Designing a nanobody against Tenacibaculum adenosylmethionine decarboxylase

The target is adenosylmethionine decarboxylase, an enzyme of polyamine synthesis, from an unclassified Tenacibaculum, and the sequence may cover just one domain. The site is a mostly helical surface mixing hydrophobic and charged side chains. All structures and binding effects here are computed rather than measured.

Target sequence: MKRLGYHGLWEINDSPSELLKFEKTIKPFMDAVADTANLTVLSRNFKQFSPYGVTGVFLLSESHLSIHTWPEHGYAALDLFSCKKFNASLIKELIKEHFETETIVFTSIERGLIDRLELKSQ

Starting nanobody: EVQLVESGGGLVQAGGSLRLSCVASGINLSNNGNAWYRQPPGNERDWVATIVQDVTIYADSVKGRFTVSRDNAKNTLYLQMNSLEPEDTATYYCWDRKNKIWGQGTLVTVSS

Predicted structure:
């Protein structure tokens, strides 16, 4: 079955609050994820919330990468949608080290199953 | 006994280079995530660089100037620091997440 994209969703739990508060910690992590997956970043957009919390969105040539953090819950949501397959296991190890947690739930969704949907080029 | 011991700090002029070493004993550093942090005088400890397997991540302030690497045979983590600036002055610590241990630190002073 042919697919147009891969969507990885990571639930990052039990991370120390300090690691989730500020853009200065989040941006380099997102850059590393994009580099690891050989993705081309076209633009980087961040919102630093008051008093704490970050939303980050990278526009990629291959689609998008985003993160939302809730320091008060020790939680972050990481999304990668890419037309290129990526090494989800390595991204999980980056999360463990950067956010100091073992509690990570990963879900993978294949998108654009055009043979299944019978989409026609004509 | 499990410990990390940093070395290679010292006084260096701006624009210069230093290589820091962090030697582990009682644990193996191979493929585990390790990091460098620094604490500037009178300030809080800041993250500098992380290495996981062959992937490296750098704080924006040091990217392009600093390189973290690991020599598994010597059980040693390195930080190569080039184009040093006075704001790089700090005590540098290595961190091992798996065992949750810090090194004792090595002082780097960059003069203008």
């Amino acid at each position: 079955m042919k697919r147009l994209g891969y969507h990885g969703l990571w639930e990052i739990n039990d991370s120390p609050s300090e690691l989730l508060k500020f853009e200065k910690t989040i941006k380099p992590f997102m850059d590393a994820v994009a580099d690891t997956a050989n993705l081309t970043v076209l633009s980087r957009n961040f919102k630093q919330f008051s008093p704490y919390g970050v939303t980050g969105v990278f526009l990629l040539s291959e689609s998008h990468l985003s993160i939302h953090t809730w320091p008060e819950h020790g939680y972050a949501a990481l999304d990668l949608f890419s037309c290129k397959k990526f090494n989800a296991s390595l991204i999980k190890e980056l999360i463990k080290e950067h956010f100091e947690t073992e509690t990570i739930v990963f879900t993978s969704i294949e998108r654009g199953l055009i043979d299944r949907l019978e989409l026609k080029s004509q | 006994e499990v410990q990390l011991v940093e070395s290679g700090g010292g006084l260096v002029q701006a624009g210069g280079s230093l290589r820091l070493s962090c030697v582990a004993s009682g644990i193996n550093l191979s493929n585990n995530g390790n990091a460098w942090y620094r604490q500037p005088p009178g300030n809080e400890r800041d993250w500098v660089a992380t290495i996981v397997q062959d992937v490296t991540i750098y704080a924006d302030s040091v990217k392009g100037r600093f390189t973290v690497s690991r020599d598994n045979a010597k059980n040693t983590l390195y930080l190569q620091m080039n184009s040093l600036e006075p704001e790089d002055t700090a005590t540098y610590y290595c961190w091992d997440r798996k065992n949750k241990i810090w090194g004792q630190g090595t002082l780097v002073t960059v003069s203008s």

Numbering is sequential along each chain, with no antibody scheme. Each mutant is compared with the parent, meaning the best design so far, and mutated positions always belong to the nanobody.

The first mutant combines V to L at position 55 and Y to L at position 58, both in CDR2. V55 rests against target L90 and L94, while Y58 grazes target P28. The pair is predicted to bind more weakly, and no reliable pose emerges. A longer side chain may fit poorly against the leucines, but either mutation could be responsible.

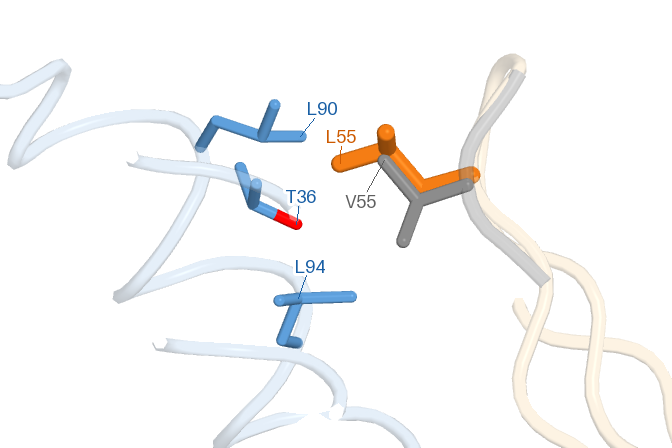
V to L at position 55, overlaid on the parent's pose near target T36, L90 and L94, with the old side chain gray, the new one orange and the target blue. These views use one predicted model apiece and draw its polar contacts as dashes; the text follows the consensus of the predictions, so the two can differ.

Next is N to R at position 32, a CDR1 residue with no lasting target contact. The calculation favors it, and it is kept. R32 makes no lasting contact either, so contacts don't explain the gain, though a positive charge might suit this acidic surface from a distance.

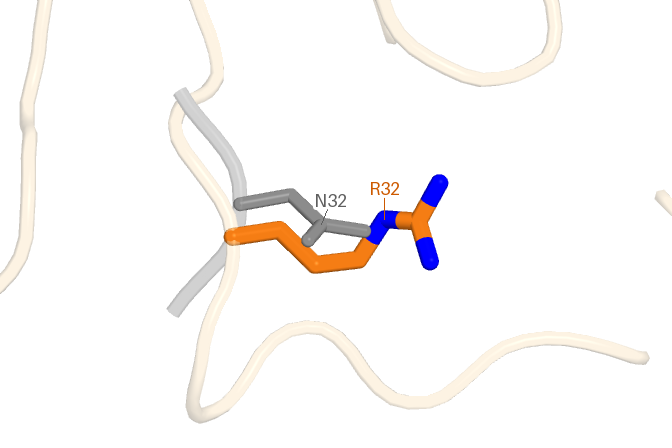
N to R at position 32, with no target residue near enough to draw.

Three mutations then come together: N to L at position 34, T to S at position 50 and Y to W at position 58. In the parent, N34 and T50 brush target E97, and Y58 brushes target P28. The set is expected to enhance affinity and is carried forward. Those contacts stay light, while nanobody D60 settles against target K27 and nanobody R97 loses its packing against target E97. No single mutation can take the credit.

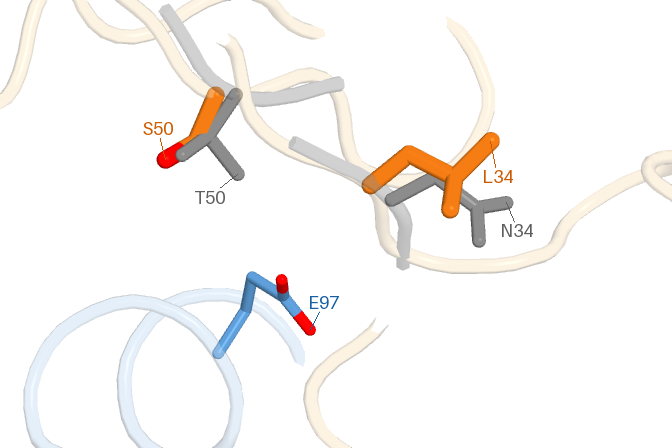
T to S at position 50 and N to L at position 34, beside target E97.

I to Q at position 57 alters a CDR2 residue nestled among target P28, A32, L94 and H98. This is predicted to be strongly deleterious, leaving no dependable pose. The patch is largely nonpolar, so an amide would probably give up water without finding good hydrogen-bond partners.

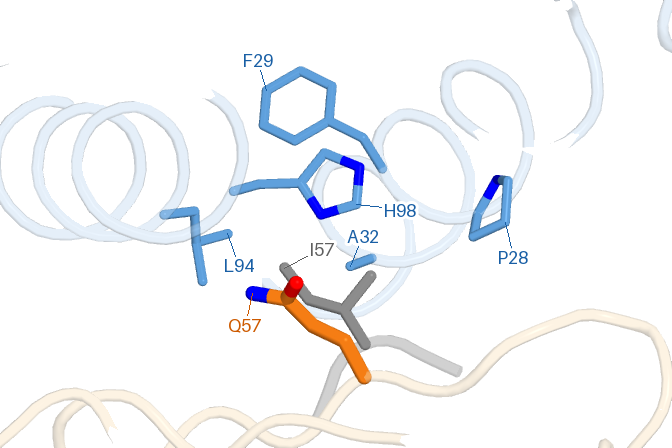
I to Q at position 57, overlaid on the parent's pose among target P28, F29, A32, L94 and H98.

G to I at position 33 adds a side chain where CDR1 only skims target E97. The mutant is predicted to bind much more weakly and cannot be placed with confidence. Isoleucine may be too bulky or too greasy to sit beside that carboxylate.

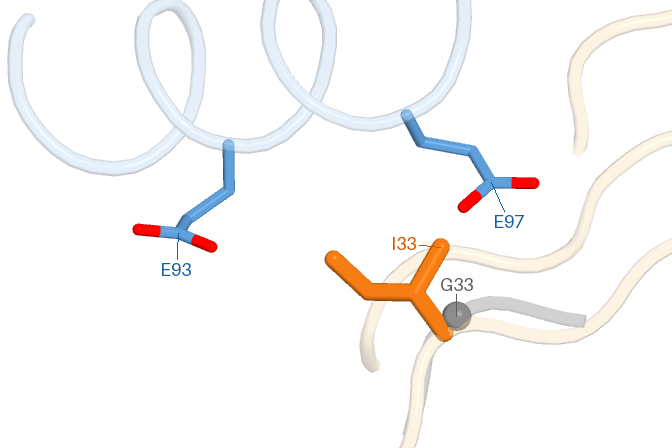
G to I at position 33, near target E93 and E97.

R to E at position 97 reverses a charge in CDR3. The arginine forms salt bridges with target E97 and E102, lies against target E100 and hydrogen-bonds to the backbone of target K96. The calculation strongly disfavors the reversal and finds no convincing pose. Attraction to the glutamate cluster has presumably become repulsion.

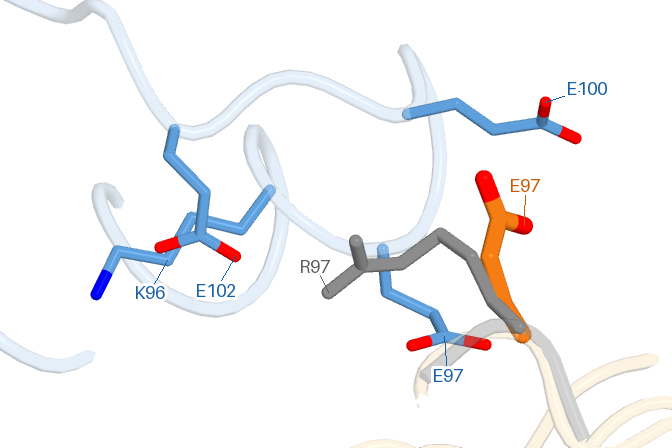
R to E at position 97, overlaid on the parent's pose near target K96, E97, E100 and E102.

Also in CDR3, W to V at position 95 removes a large ring in marginal contact with target E100. It is expected to help and joins the parent. V95 itself has no persistent contact. Nanobody R97 trades its bonds to target K96, E97 and E102 for a salt bridge with E100, and nanobody K63 pairs with target D35. Removing the ring may let the binder settle differently.

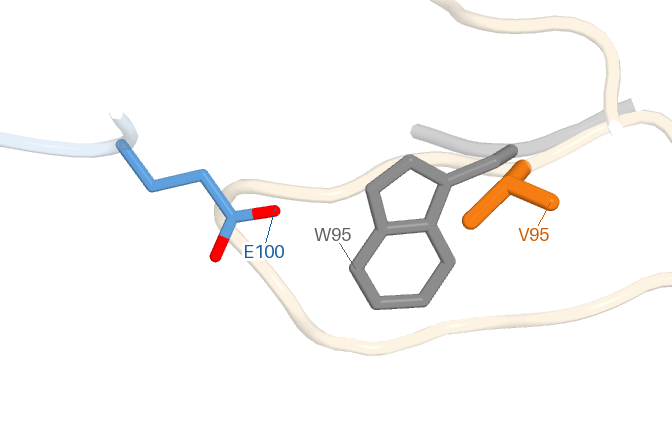
W to V at position 95, near target E100.

The next mutant pairs S to T at position 50 with Q to E at position 53. S50 lightly contacts target E97 and H98, and Q53 lightly contacts target L90 and E93. The pair is predicted to be neutral, so the parent stays. T50 sits closer against both its neighbors and hydrogen-bonds to H98, nanobody V55 reaches target T36, and E53 remains peripheral. An acid near target E93 might offset the added contacts, or neither mutation may matter much.

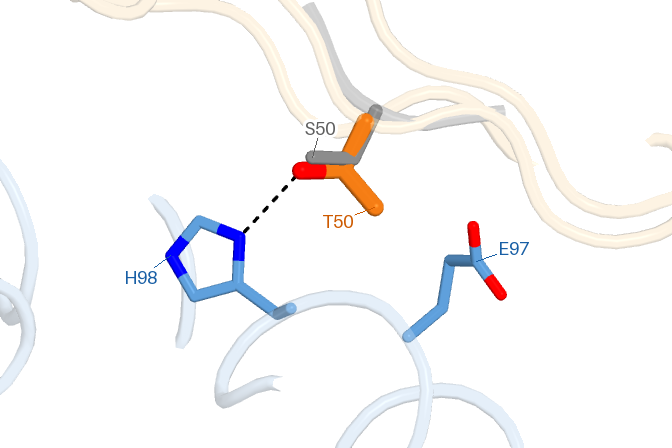
S to T at position 50, beside target E97 and H98.

S to G at position 50 strips away that same serine side chain, at the edge of target E97 and H98. This is expected to reduce affinity. Glycine keeps no regular contact, which suggests that even a small side chain contributes here.

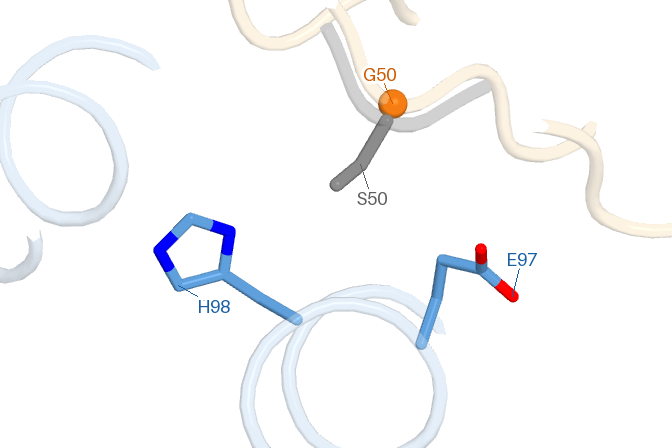
S to G at position 50, beside target E97 and H98.

I to L at position 51 comes with V to T at position 52. I51 has no stable target contact, whereas V52 lies against target E93, L94 and E97. Much weaker binding is predicted. L51 grazes E97, and T52 loses E93. Nanobody Y37 and S50 gain hydrogen bonds to target E100 and H98, but nanobody V55, D60 and K63 lose contacts with target L90, K27 and D35. A hydroxyl against L94 is a plausible cost, though it is not tested alone.

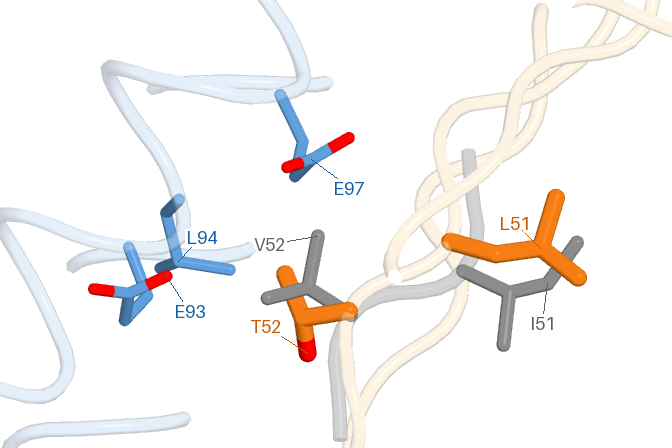
V to T at position 52 and I to L at position 51, near target E93, L94 and E97.

S to G at position 30 is combined with R to K at position 97. S30 makes no sustained contact, while R97 now bridges to target E100 and bonds to the backbone of target H98. This mutant is predicted to bind more tightly and becomes the parent. K97 keeps the salt bridge and shifts its backbone bond to target E97, against which nanobody S50 now rests. G30 stays uninvolved. Lysine may fit better, but a change in CDR1 flexibility could also contribute.

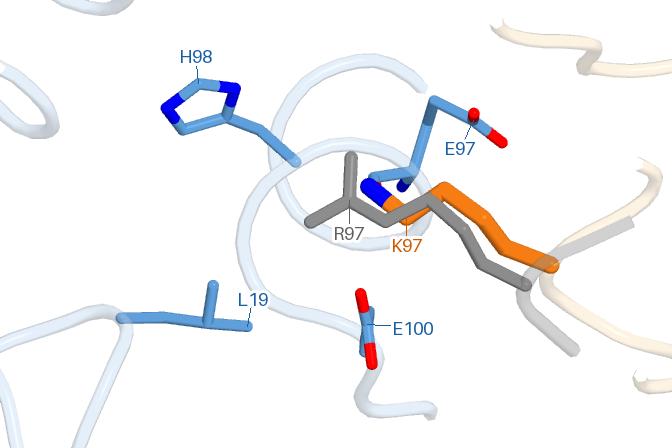
R to K at position 97, with target L19, E97, H98 and E100.

S to I at position 50 replaces the serine resting on target E97. It is expected to hurt, even though I50 contacts both E97 and H98 and nanobody I57 reaches target F29. This polar spot probably prefers a small hydroxyl side chain to extra hydrocarbon.

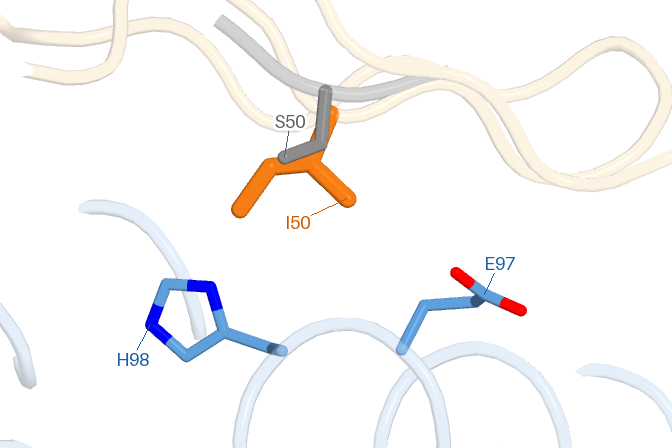
S to I at position 50, beside target E97 and H98.

I to E at position 57 swaps the side chain lying against target P28, A32 and H98. The mutant is heavily disfavored by the calculation, with no trustworthy pose. As with glutamine, the likely problem is a polar group in a nonpolar patch, this time with a charge to bury.

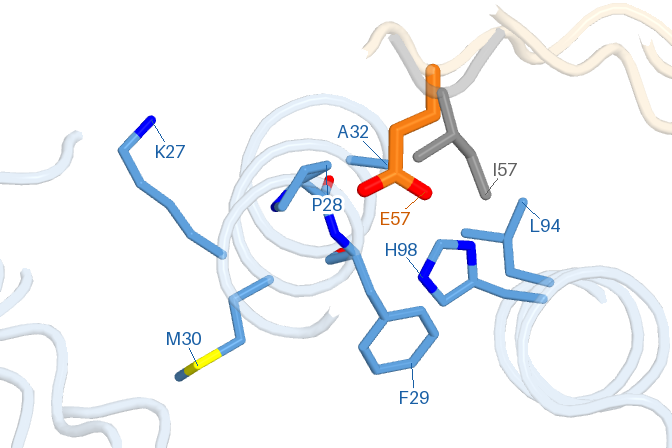
I to E at position 57, overlaid on the parent's pose near target P28, A32, L94 and H98.

G to T at position 33 accompanies D to T at position 54. G33 just reaches target E97, and D54 has no consistent contact. The pair is predicted to be beneficial and is retained. T33 leans on target E97, which also gains a hydrogen bond from nanobody S50 and a salt bridge from nanobody K97. T54 remains out of contact. Being smaller and more polar, threonine may fit where isoleucine does not, although shedding a negative charge at 54 could help too.

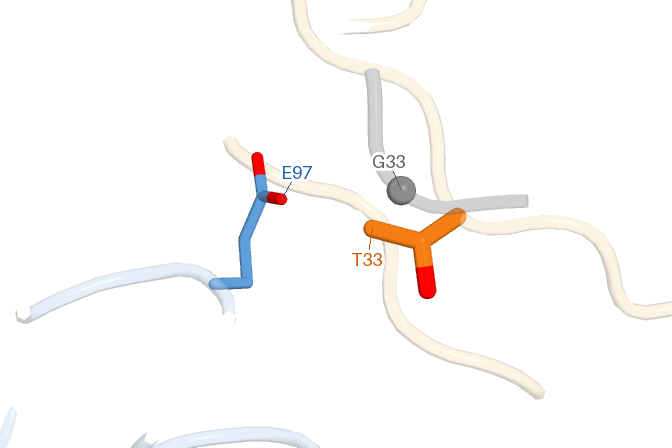
G to T at position 33, beside target E97.

Another mutant carries L to V at position 34, S to Y at position 50 and V to I at position 52. L34 grazes target E97, S50 hydrogen-bonds to it, and V52 contacts target E93, L94 and E97. Together they are expected to reduce affinity sharply, and the pose becomes uncertain. Crowding by the larger residues at 50 and 52 seems likely, but the effects cannot be separated.

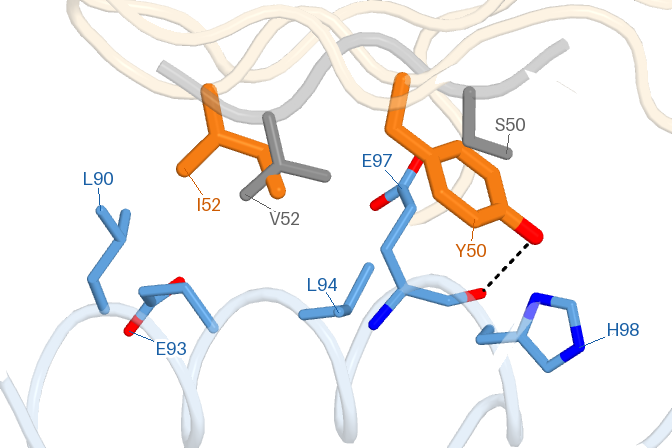
V to I at position 52 and S to Y at position 50, near target L90, E93, L94, E97 and H98.

L to R at position 34 is tried with T to L at position 56 and K to N at position 97. L34 and T56 brush target E97 and A32, respectively, while K97 forms salt bridges with target E97 and E100. The combination is predicted to be strongly deleterious and yields no credible pose. Losing the lysine's charge is the obvious suspect, though the other mutations may add to it.

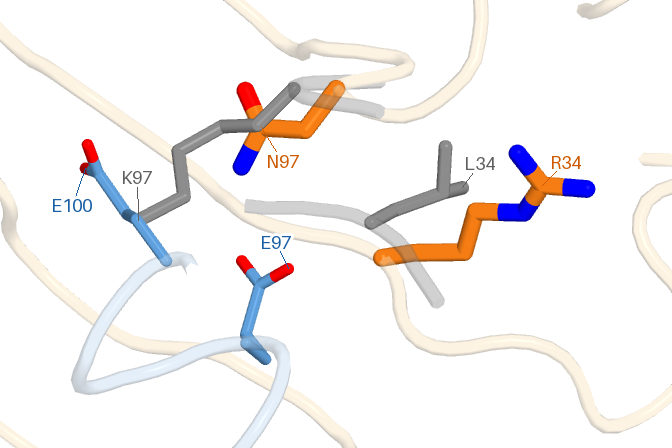
K to N at position 97 and L to R at position 34, overlaid on the parent's pose near target E97 and E100.

The best design is therefore the parent that gained T33 and T54, which also carries G30, R32, L34, S50, W58, V95 and K97. It is predicted to bind far more tightly than the starting nanobody, with a confidently modelled interface.

Final nanobody: EVQLVESGGGLVQAGGSLRLSCVASGINLGNRTLAWYRQPPGNERDWVASIVQTVTIWADSVKGRFTVSRDNAKNTLYLQMNSLEPEDTATYYCVDKKNKIWGQGTLVTVSS

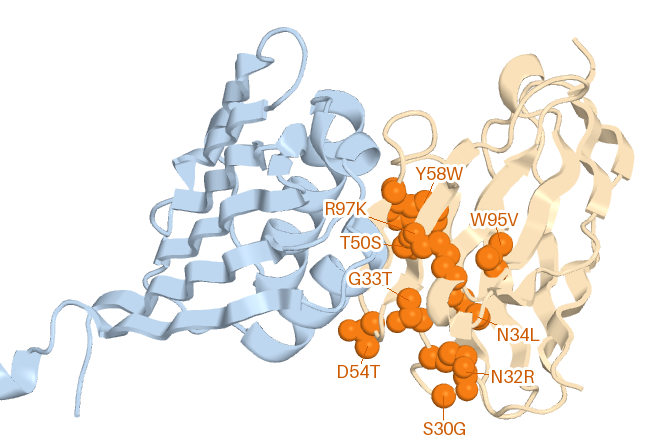
The final complex, with the target pale blue, the nanobody pale orange and side chains that differ from the start as orange spheres.

Against this target, the predictions favor a hydrophobic core bordered by matching charges. Nanobody W47, V52, V55 and I57 cover the patch around target P28, A32, L90, L94 and H98, with the clearest evidence for keeping position 57 nonpolar. Target E97 is best met by small hydroxyl side chains at nanobody positions 33 and 50, plus a positive residue at 97 that also reaches target E100. On the other flank, nanobody D60 pairs with target K27, and nanobody K63 with target D31 and D35, although neither is mutated. Valine is preferred to tryptophan at nanobody position 95. The calculations argue against glutamine or glutamate at 57, an acid at 97, isoleucine at 33, and either glycine or a bulky side chain at 50.